# Shaping a nanobody against an X8 domain

The surface we are looking at belongs to an X8 domain-containing protein from the plant order Caryophyllales. It is a patch of helices and neighboring loops, where aromatic and aliphatic side chains lie beside charged ones, and our binder, a nanobody, sits across it.

Here is the target: MPSTFSPLLPFLTLILLAHFSGGVSCSDWCVASNEAPDSVIQKALDWVCLYGSACNRIKVGLPCYEAGSLRAVATVAFNQYWQQVKQGGTHCDLFGAATLVHTDPSRENCTIPCV

And here is the starting nanobody: EVQLVESGGGLVQPGGSLTLSCAASGSSFSSSTMAWYRQAPGKKRELVAGIDPEGYIIYADSVKGRFTISRDNAKNSVYLQMNSLRAEDTAVYYCAVWSSVFFFDIHWGQGTLVTVSS

Backbone model:
């Protein structure tokens, strides 16, 4: 008996639905909170930098680095981390250092992506 | 310059225990977040445990309840007590230090091999 049309259609449909659900739309960024003190921001940044490539974009000499701007570099790192882990249910909190915003926080020469 | 020297690796049977040590040289150890990573053959390096200057600790889920990280700031050392070892714990273990004062420079040790085999 030839492979029937019906078994392939359910699988293809599920794949296409999962593909469409796979994050075409994005409206949230995880940024340094204005309500958190610098010590809390620094602690969270140190922890976030343990995970993957969260801090690769904020090294000295790169466009997103700004000397003396802890909160600006933390926002890049917090968002880089959170965008990677958000689908696993991780909250944007980071010891109280971070909060969600719904407006693109990108700055001149430093894009902060939503994925 | 920060230098990290790991020790304590070796061959151990499943269910056994090992203690890894990492001695750091440098002036900023007590203000730094310390961590252990591991890399199994053919796999990416993964975080095992971290401990910050205030003593707050995290563990990878795969090692919770079996591994204990600790630090001794007077000796510039961090330790990893590994209990109930399994074959999947076989890896090169790396000590790492983060220096927030120097904008995320990570310093790695050369690694110590842990082999869990019968």
């Amino acid at each position: 008996m030839p492979s029937t049309f019906s078994p392939l259609l359910p699988f293809l449909t599920l794949i296409l639905l999962a593909h469409f659900s796979g994050g075409v739309s994005c409206s949230d960024w995880c940024v340094a909170s204005n309500e958190a003190p610098d010590s809390v921001i620094q602690k969270a940044l140190d922890w976030v930098c343990l995970y993957g490539s969260a801090c690769n974009r904020i090294k000295v000499g790169l466009p997103c680095y700004e000397a003396g701007s802890l909160r600006a570099v933390a926002t890049v790192a917090f968002n880089q981390y959170w965008q990677q882990v958000k689908q696993g249910g991780t909250h944007c909190d980071l010891f109280g250092a971070a909060t969600l915003v719904h407006t693109d926080p990108s700055r001149e020469n430093c894009t902060i992506p939503c994925v | 310059e920060v230098q990290l020297v790991e020790s304590g690796g070796g061959l151990v049977q499943p269910g056994g225990s090992l203690t890894l040590s990492c001695a750091a040289s440098g002036s900023s150890f007590s203000s730094s977040t310390m961590a252990w990573y591991r890399q199994a053959p053919g796999k990416k390096r993964e975080l095992v445990a971290g401990i910050d200057p205030e003593g707050y600790i995290i563990y990878a889920d795969s090692v919770k309840g079996r591994f204990t990280i600790s630090r001794d700031n007077a000796k510039n050392s961090v330790y990893l007590q590994m209990n109930s070892l399994r074959a999947e714990d076989t890896a090169v273990y790396y000590c790492a230090v983060w220096s927030s004062v120097f904008f995320f420079d990570i310093h790695w040790g050369q690694g110590t091999l842990v082999t869990v085999s019968s």

None of these nanobodies has been made or assayed, so every structure and every effect on binding is a prediction. Residues are numbered sequentially along each chain, not by an antibody scheme.

At the start, the binder's CDR2 loop forms salt bridges from D52 and E54 to target K43, and gathers D52, Y56 and I58 around target W47. In CDR1, T33 rests on target L50. Framework Y37 hydrogen-bonds to the backbone of that leucine, and framework L47 meets target Y51. In CDR3, W98 lies against target C49, and F104 against target L45, I58 and V73.

Each round alters the best binder so far, which we call the reference, and is compared with it.

## Round 1: E to Y at position 54, S to F at position 100

This pair ranks lower than the starting design. Binder E54 gives up the charge that pairs with target K43, while S100, which only brushes target Q42 and D46, becomes a bulky ring. The variant cannot be placed reliably, and either substitution could be responsible.

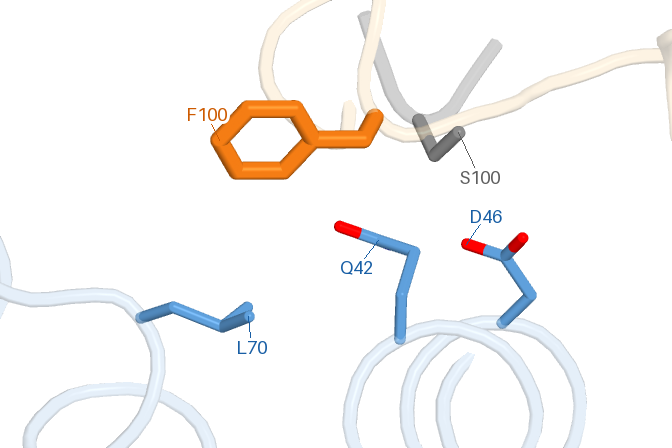
S to F at position 100 near target Q42, D46 and L70, with the old side chain in gray, the new one in orange and target residues in blue. Dashes in these pictures mark polar contacts in a single prediction; the text goes by what most predictions agree on, which may be fewer bonds.

## Round 2: I to A at position 57

Predicted affinity is essentially unchanged, and we keep the reference. Both isoleucine and alanine merely graze target W47, so this CDR2 side chain seems to contribute little. Elsewhere, binder F103 picks up a contact with target L45, to no evident benefit.

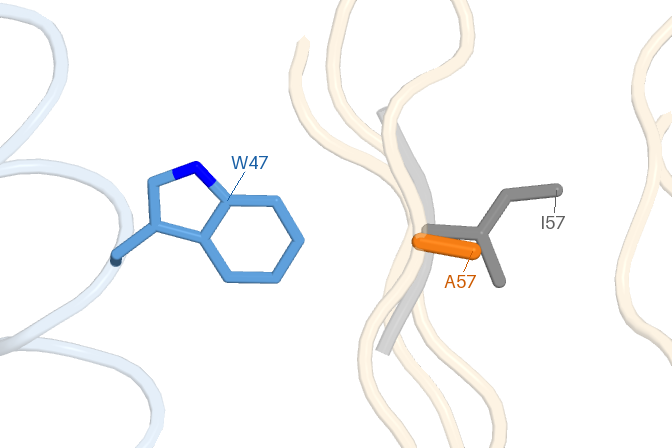
I to A at position 57, beside target W47.

## Round 3: T to N at position 33, I to F at position 51, F to D at position 104

The triple substitution underperforms in silico, and its pose is uncertain. In the reference, T33 rests on target L50, I51 hardly reaches target W47, and F104 sits among target L45, I58 and V73. Putting a carboxylate among those hydrocarbon side chains is plausibly costly, though we cannot separate the three effects.

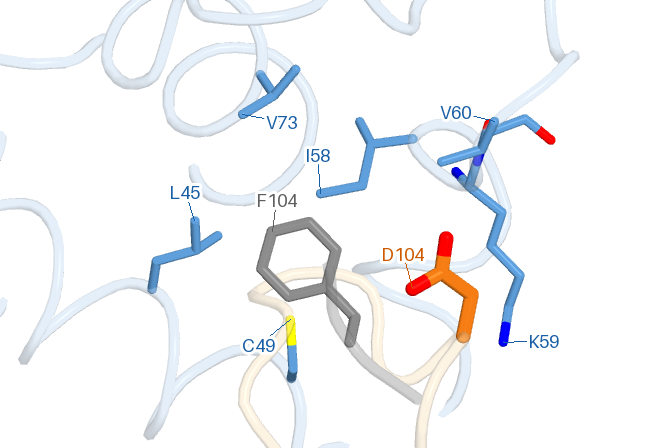
F to D at position 104, overlaid on the reference pose, near target L45, I58 and V73.

## Round 4: S to T at position 100, F to E at position 103

These substitutions are computed to be about neutral and are not kept. T100 still skims target Q42, though no longer D46, and E103 is as marginal against target V60 as F103. At this stage, both CDR3 positions appear loosely engaged.

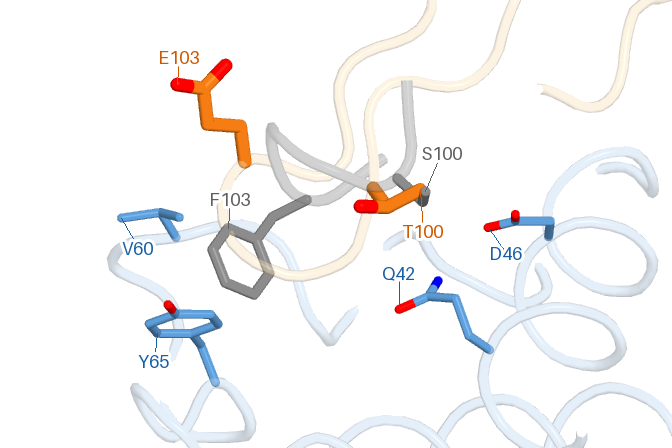
S to T at position 100 and F to E at position 103, with target Q42, D46, V60 and Y65.

## Round 5: I to V at position 51, D to E at position 52

Predicted affinity decreases. Binder I51 is peripheral, but D52 forms a salt bridge with target K43 and both hydrogen-bonds to and presses against target W47. Glutamate keeps the charge and adds a methylene, which may be too long here. With no dependable pose and a second substitution present, that remains a guess.

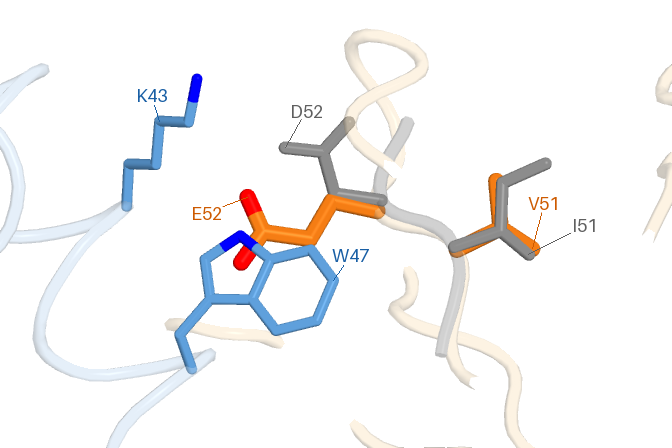
D to E at position 52 and I to V at position 51, superimposed on the reference pose beside target K43 and W47.

## Round 6: I to V at position 51, S to D at position 100

The combination is computed to be unfavorable, and no clear binding geometry emerges. An aspartate at position 100 might repel nearby target D46. But valine at position 51 also appears in the previous round, so it could be contributing to both losses.

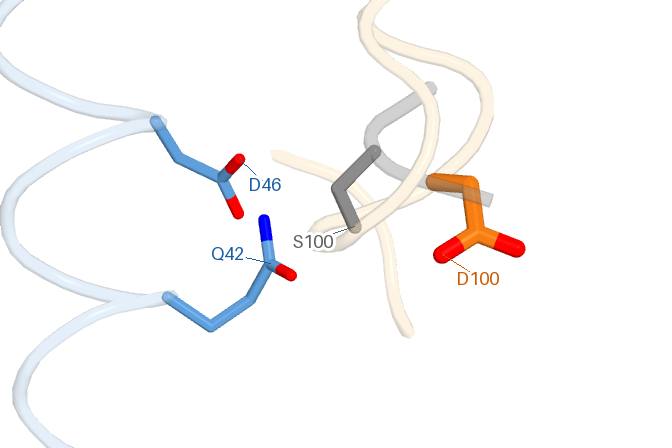
S to D at position 100, placed on the reference pose near target Q42 and D46.

## Round 7: W to L at position 98, F to A at position 102

This variant ranks level with the reference, which stays. Where W98 contacts target C49, leucine lies against target D46, C49 and L50, suggesting that a smaller hydrophobic residue can serve here. Position 102 has no lasting contact as either phenylalanine or alanine.

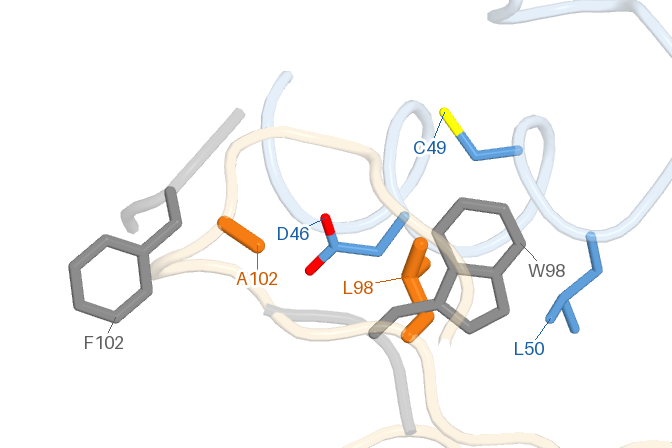
W to L at position 98 and F to A at position 102, with target D46, C49 and L50.

## Round 8: Y to V at position 56

Valine underperforms tyrosine in silico. Binder Y56 nestles against two aromatic target residues, W47 and F95. The variant has no trustworthy pose, but a short, branched side chain probably cannot cover the surface that the ring does.

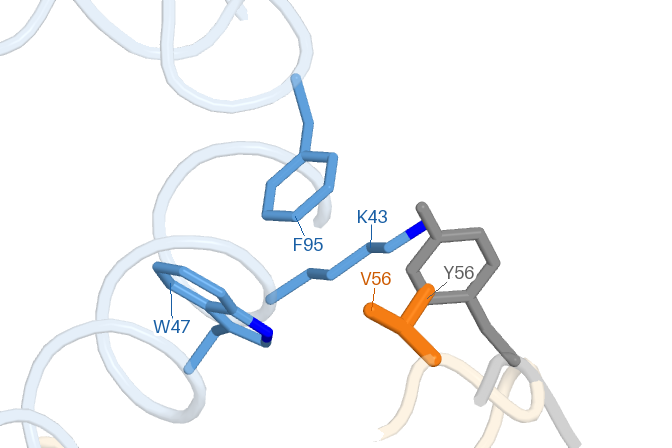
Y to V at position 56, facing target K43, W47 and F95.

## Round 9: D to L at position 52

Predicted affinity increases, and L52 enters the reference. The aspartate's salt bridge to target K43 and hydrogen bond to target W47 give way to leucine packing against target D46. Around it, binder E54 now leans on target K43, binder I58 shifts from target Y51 to L50, and binder F102 reaches target L70.

Why might losing a salt bridge help? Burying a charge costs hydration, and this one sits near the acidic target D46. Leucine has a similar branched shape and may fill the space without either penalty.

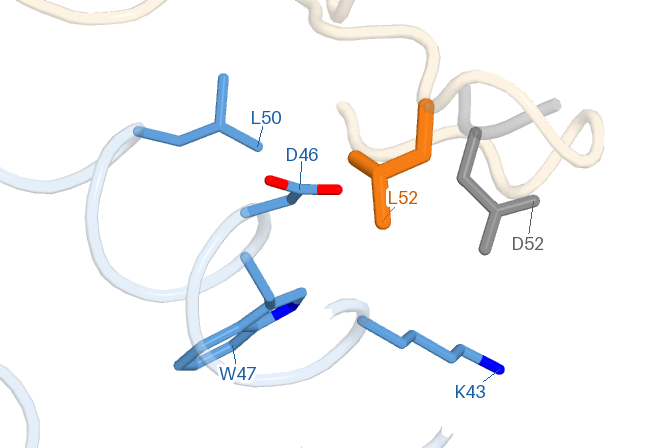
D to L at position 52, among target K43, D46, W47 and L50.

## Round 10: E to D at position 54, S to L at position 99

The pair outperforms the reference in silico, and both substitutions carry forward. E54 by now only rests against target K43, whereas the shorter aspartate keeps that contact and adds a salt bridge. Position 99 has no persistent contact before or after, and binder F104 loses target L45. The salt bridge is the visible explanation, although L99 could act indirectly on CDR3.

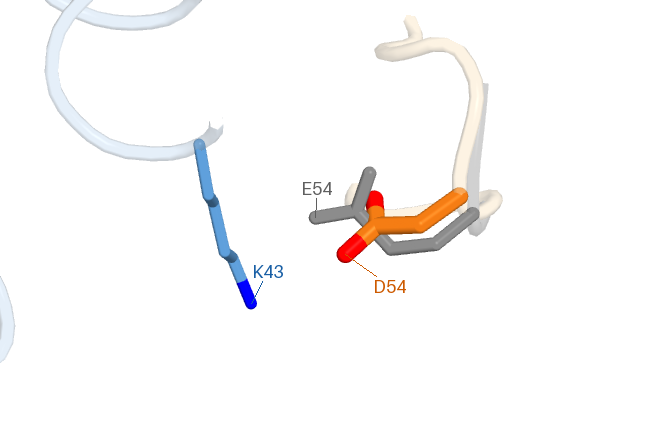
E to D at position 54, next to target K43.

## Round 11: I to D at position 58, V to A at position 101

This design ranks higher and becomes the reference. Binder I58 makes nonpolar contact with target W47 and L50; D58 instead hydrogen-bonds to target W47 and Y51. Those aromatic residues carry donors, an indole NH and a hydroxyl, that suit a carboxylate. Position 101 goes from no stable contact to lightly touching target Q42, L45 and D46, so it may share the credit.

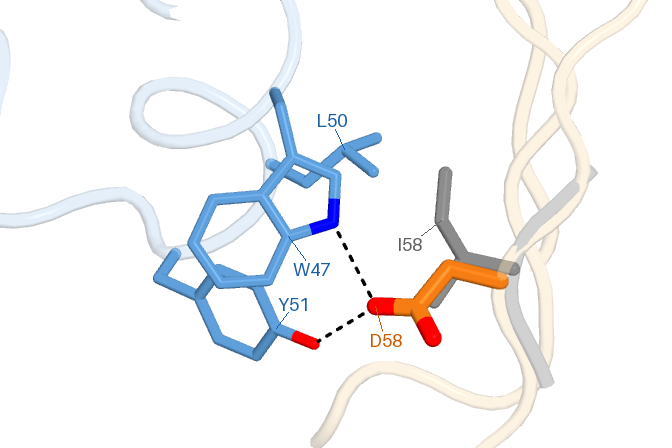
I to D at position 58, with target W47, L50 and Y51.

## Round 12: M to A at position 34, A to S at position 101, F to R at position 102

Together these are computed to be favorable, and all three join the reference. S101 gains a backbone hydrogen bond with target Q42. F102 by now only skirts target Y65 and G68, whereas R102 lies against target G68 and L70, perhaps using its long aliphatic stem. Position 34 in CDR1 stays off the interface, while neighboring T33 loses target L50. We cannot assign the gain to any one substitution.

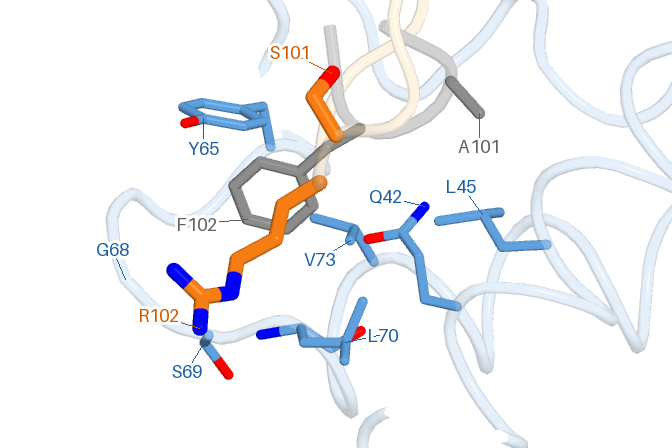
F to R at position 102 and A to S at position 101, with target residues including Q42, Y65, G68 and L70.

## Round 13: L to H at position 52

Predicted affinity decreases sharply. In the current reference, L52 is tucked among target K43, D46 and W47, and with histidine the binder has no convincing placement. A rigid, polar ring probably fits poorly in a space that accepts aspartate and favors leucine.

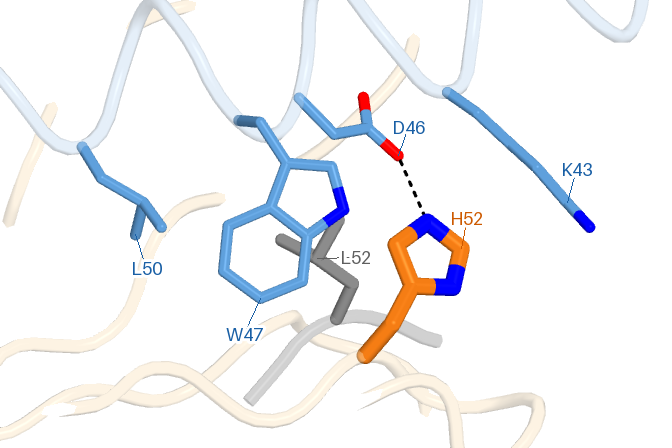
L to H at position 52, among target K43, D46, W47 and L50.

## Round 14: R to S at position 102

Serine ranks lower, so arginine stays. The contacts with target G68 and L70 disappear, and binder F103 lets go of target V60, although F104 regains target L45. Alanine is tolerated here in round 7, when the position has no contact to lose. Now its reach seems to matter.

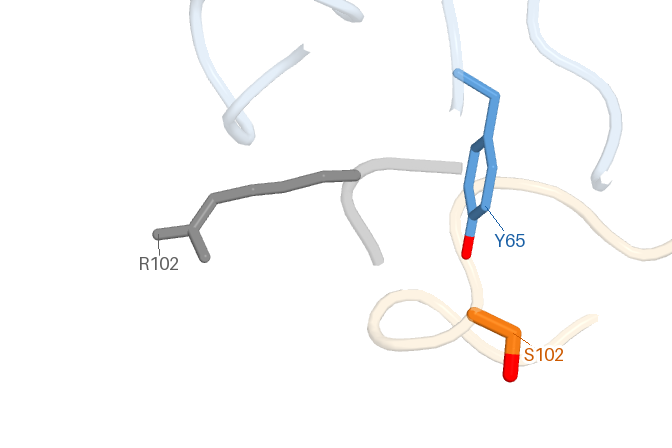
R to S at position 102 near target Y65, with the reference binder overlaid on the new pose.

## Round 15: G to F at position 50, S to G at position 100, R to K at position 102

This set is computed to be strongly unfavorable, and the pose is unresolved. Binder G50 just reaches target L50, so a phenyl ring might clash there. Glycine removes the hydroxyl of S100, a residue that now hydrogen-bonds to target D46, and lysine may not reproduce arginine's fit against target G68 and L70. Any of these could contribute.

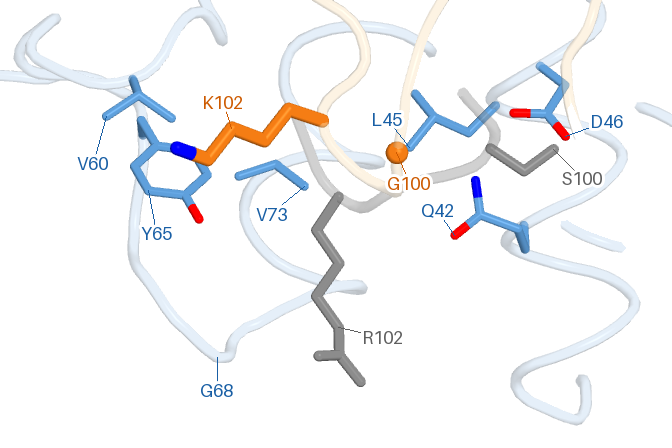
R to K at position 102 and S to G at position 100, superimposed on the reference pose near target Q42, D46, Y65 and G68.

## Round 16: W to K at position 98, S to A at position 101

In silico, the variant underperforms. W98 covers target C49 and L50, whereas lysine only grazes C49. A101 loses the backbone hydrogen bond with target Q42, and the return of binder T33 to target L50 does not compensate. Taken with the tolerated leucine, this hints that position 98 prefers a hydrophobe, though neither round isolates it.

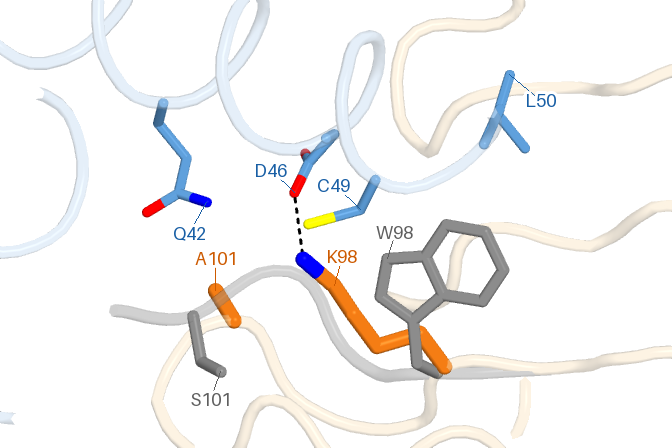
W to K at position 98 and S to A at position 101, with target Q42, D46, C49 and L50.

## Round 17: S to Y at position 101, F to D at position 104

Here predicted affinity decreases. Y101 touches target Q42 without the hydrogen bond. F104 sits against target C49, C55 and I58, but aspartate turns to target K59. Meanwhile binder R102 loses target L70, and binder F103 trades target V60 and Y65 for C49. The pair seems to unsettle the packing of this whole stretch of CDR3.

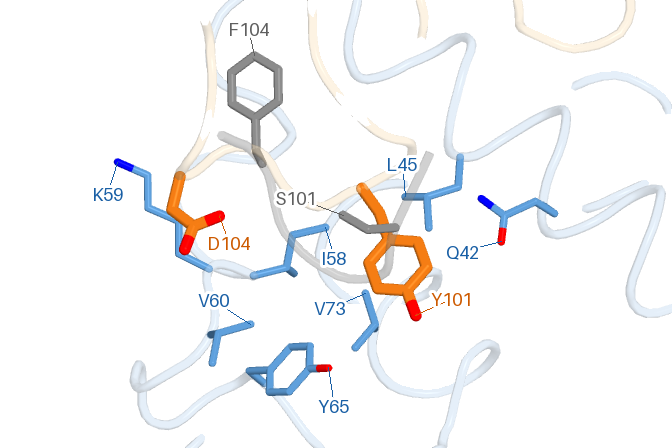
F to D at position 104 and S to Y at position 101 near target Q42, I58 and K59, with the reference binder overlaid on the new pose.

## Round 18: Y to R at position 56, R to T at position 102

The result ranks below the reference. R56 stays against target K43 and hydrogen-bonds to its backbone, but abandons target W47 and F95. T102 fails to hold target G68 and L70, and binder D54 loses its salt bridge. The new hydrogen bond apparently cannot repay these combined losses.

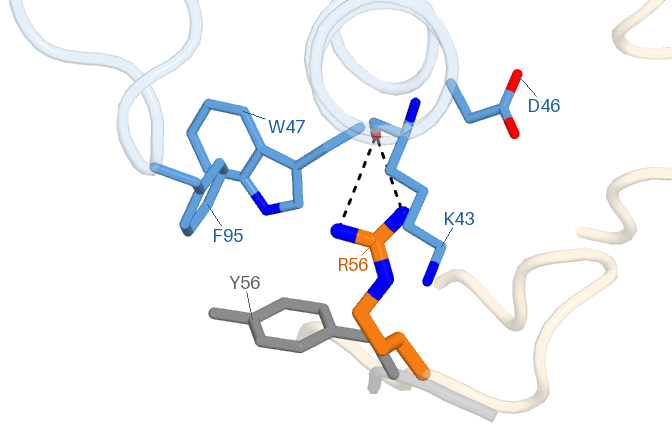
Y to R at position 56, with target K43, D46, W47 and F95.

## Round 19: P to L at position 53, Y to P at position 56

This design ranks far lower. Position 53 loses its faint contact with target D46, and P56 leaves target W47 and F95, scarcely reaching K43. Binder D58 also loses its hydrogen bond to target W47, while T33 gains packing and a hydrogen bond with target D46. Beyond the missing aromatic ring, relocating a proline may distort CDR2.

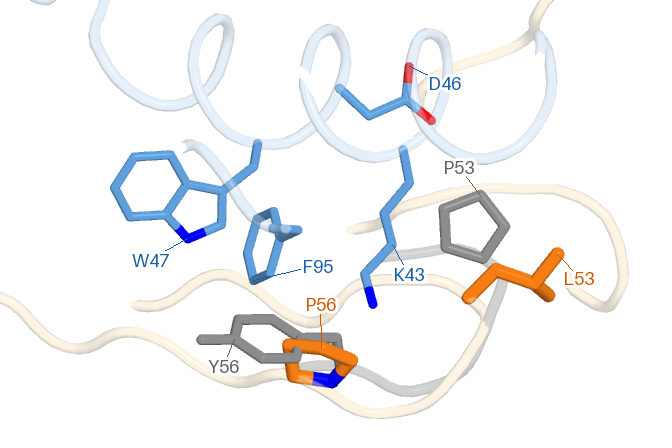
Y to P at position 56 and P to L at position 53, with target K43, D46, W47 and F95.

## The final design

The best design is the reference from round 12, and it ranks far higher than the start: EVQLVESGGGLVQPGGSLTLSCAASGSSFSSSTAAWYRQAPGKKRELVAGILPDGYIDYADSVKGRFTISRDNAKNSVYLQMNSLRAEDTAVYYCAVWLSSRFFDIHWGQGTLVTVSS

It carries A34, L52, D54, D58, L99, S101 and R102, and its interface is predicted with confidence.

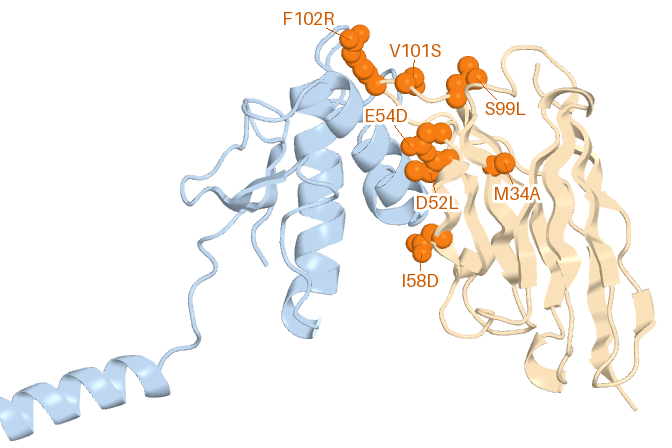
The whole final complex, with the target in pale blue, the binder in pale orange and side chains that differ from the start as orange spheres.

## What this target wants from a binder

In CDR2, the predictions favor a compact hydrophobe at position 52 against target K43, D46 and W47, and an aromatic ring at position 56 against target W47 and F95. Short acidic side chains flank them, with D54 pairing with target K43 and D58 hydrogen-bonding to target W47 and Y51, although neither substitution is tested alone.

In CDR3, they favor hydrophobes at positions 98 and 104 around target C49, small polar residues at 100 and 101 beside target D46 and Q42, and arginine at 102 reaching target G68 and L70. Binder F103 covers target V60 and Y65, while framework Y37 and L47, never varied, hold target L50 and Y51.

The clearest things to avoid are histidine at binder position 52, loss of the aromatic ring at 56, and a short side chain at 102 once arginine is engaged. More tentatively, because the evidence comes from combined substitutions, the predictions favor keeping charge away from 98 and 104, bulk away from 50 and 100, and the CDR2 proline where it is.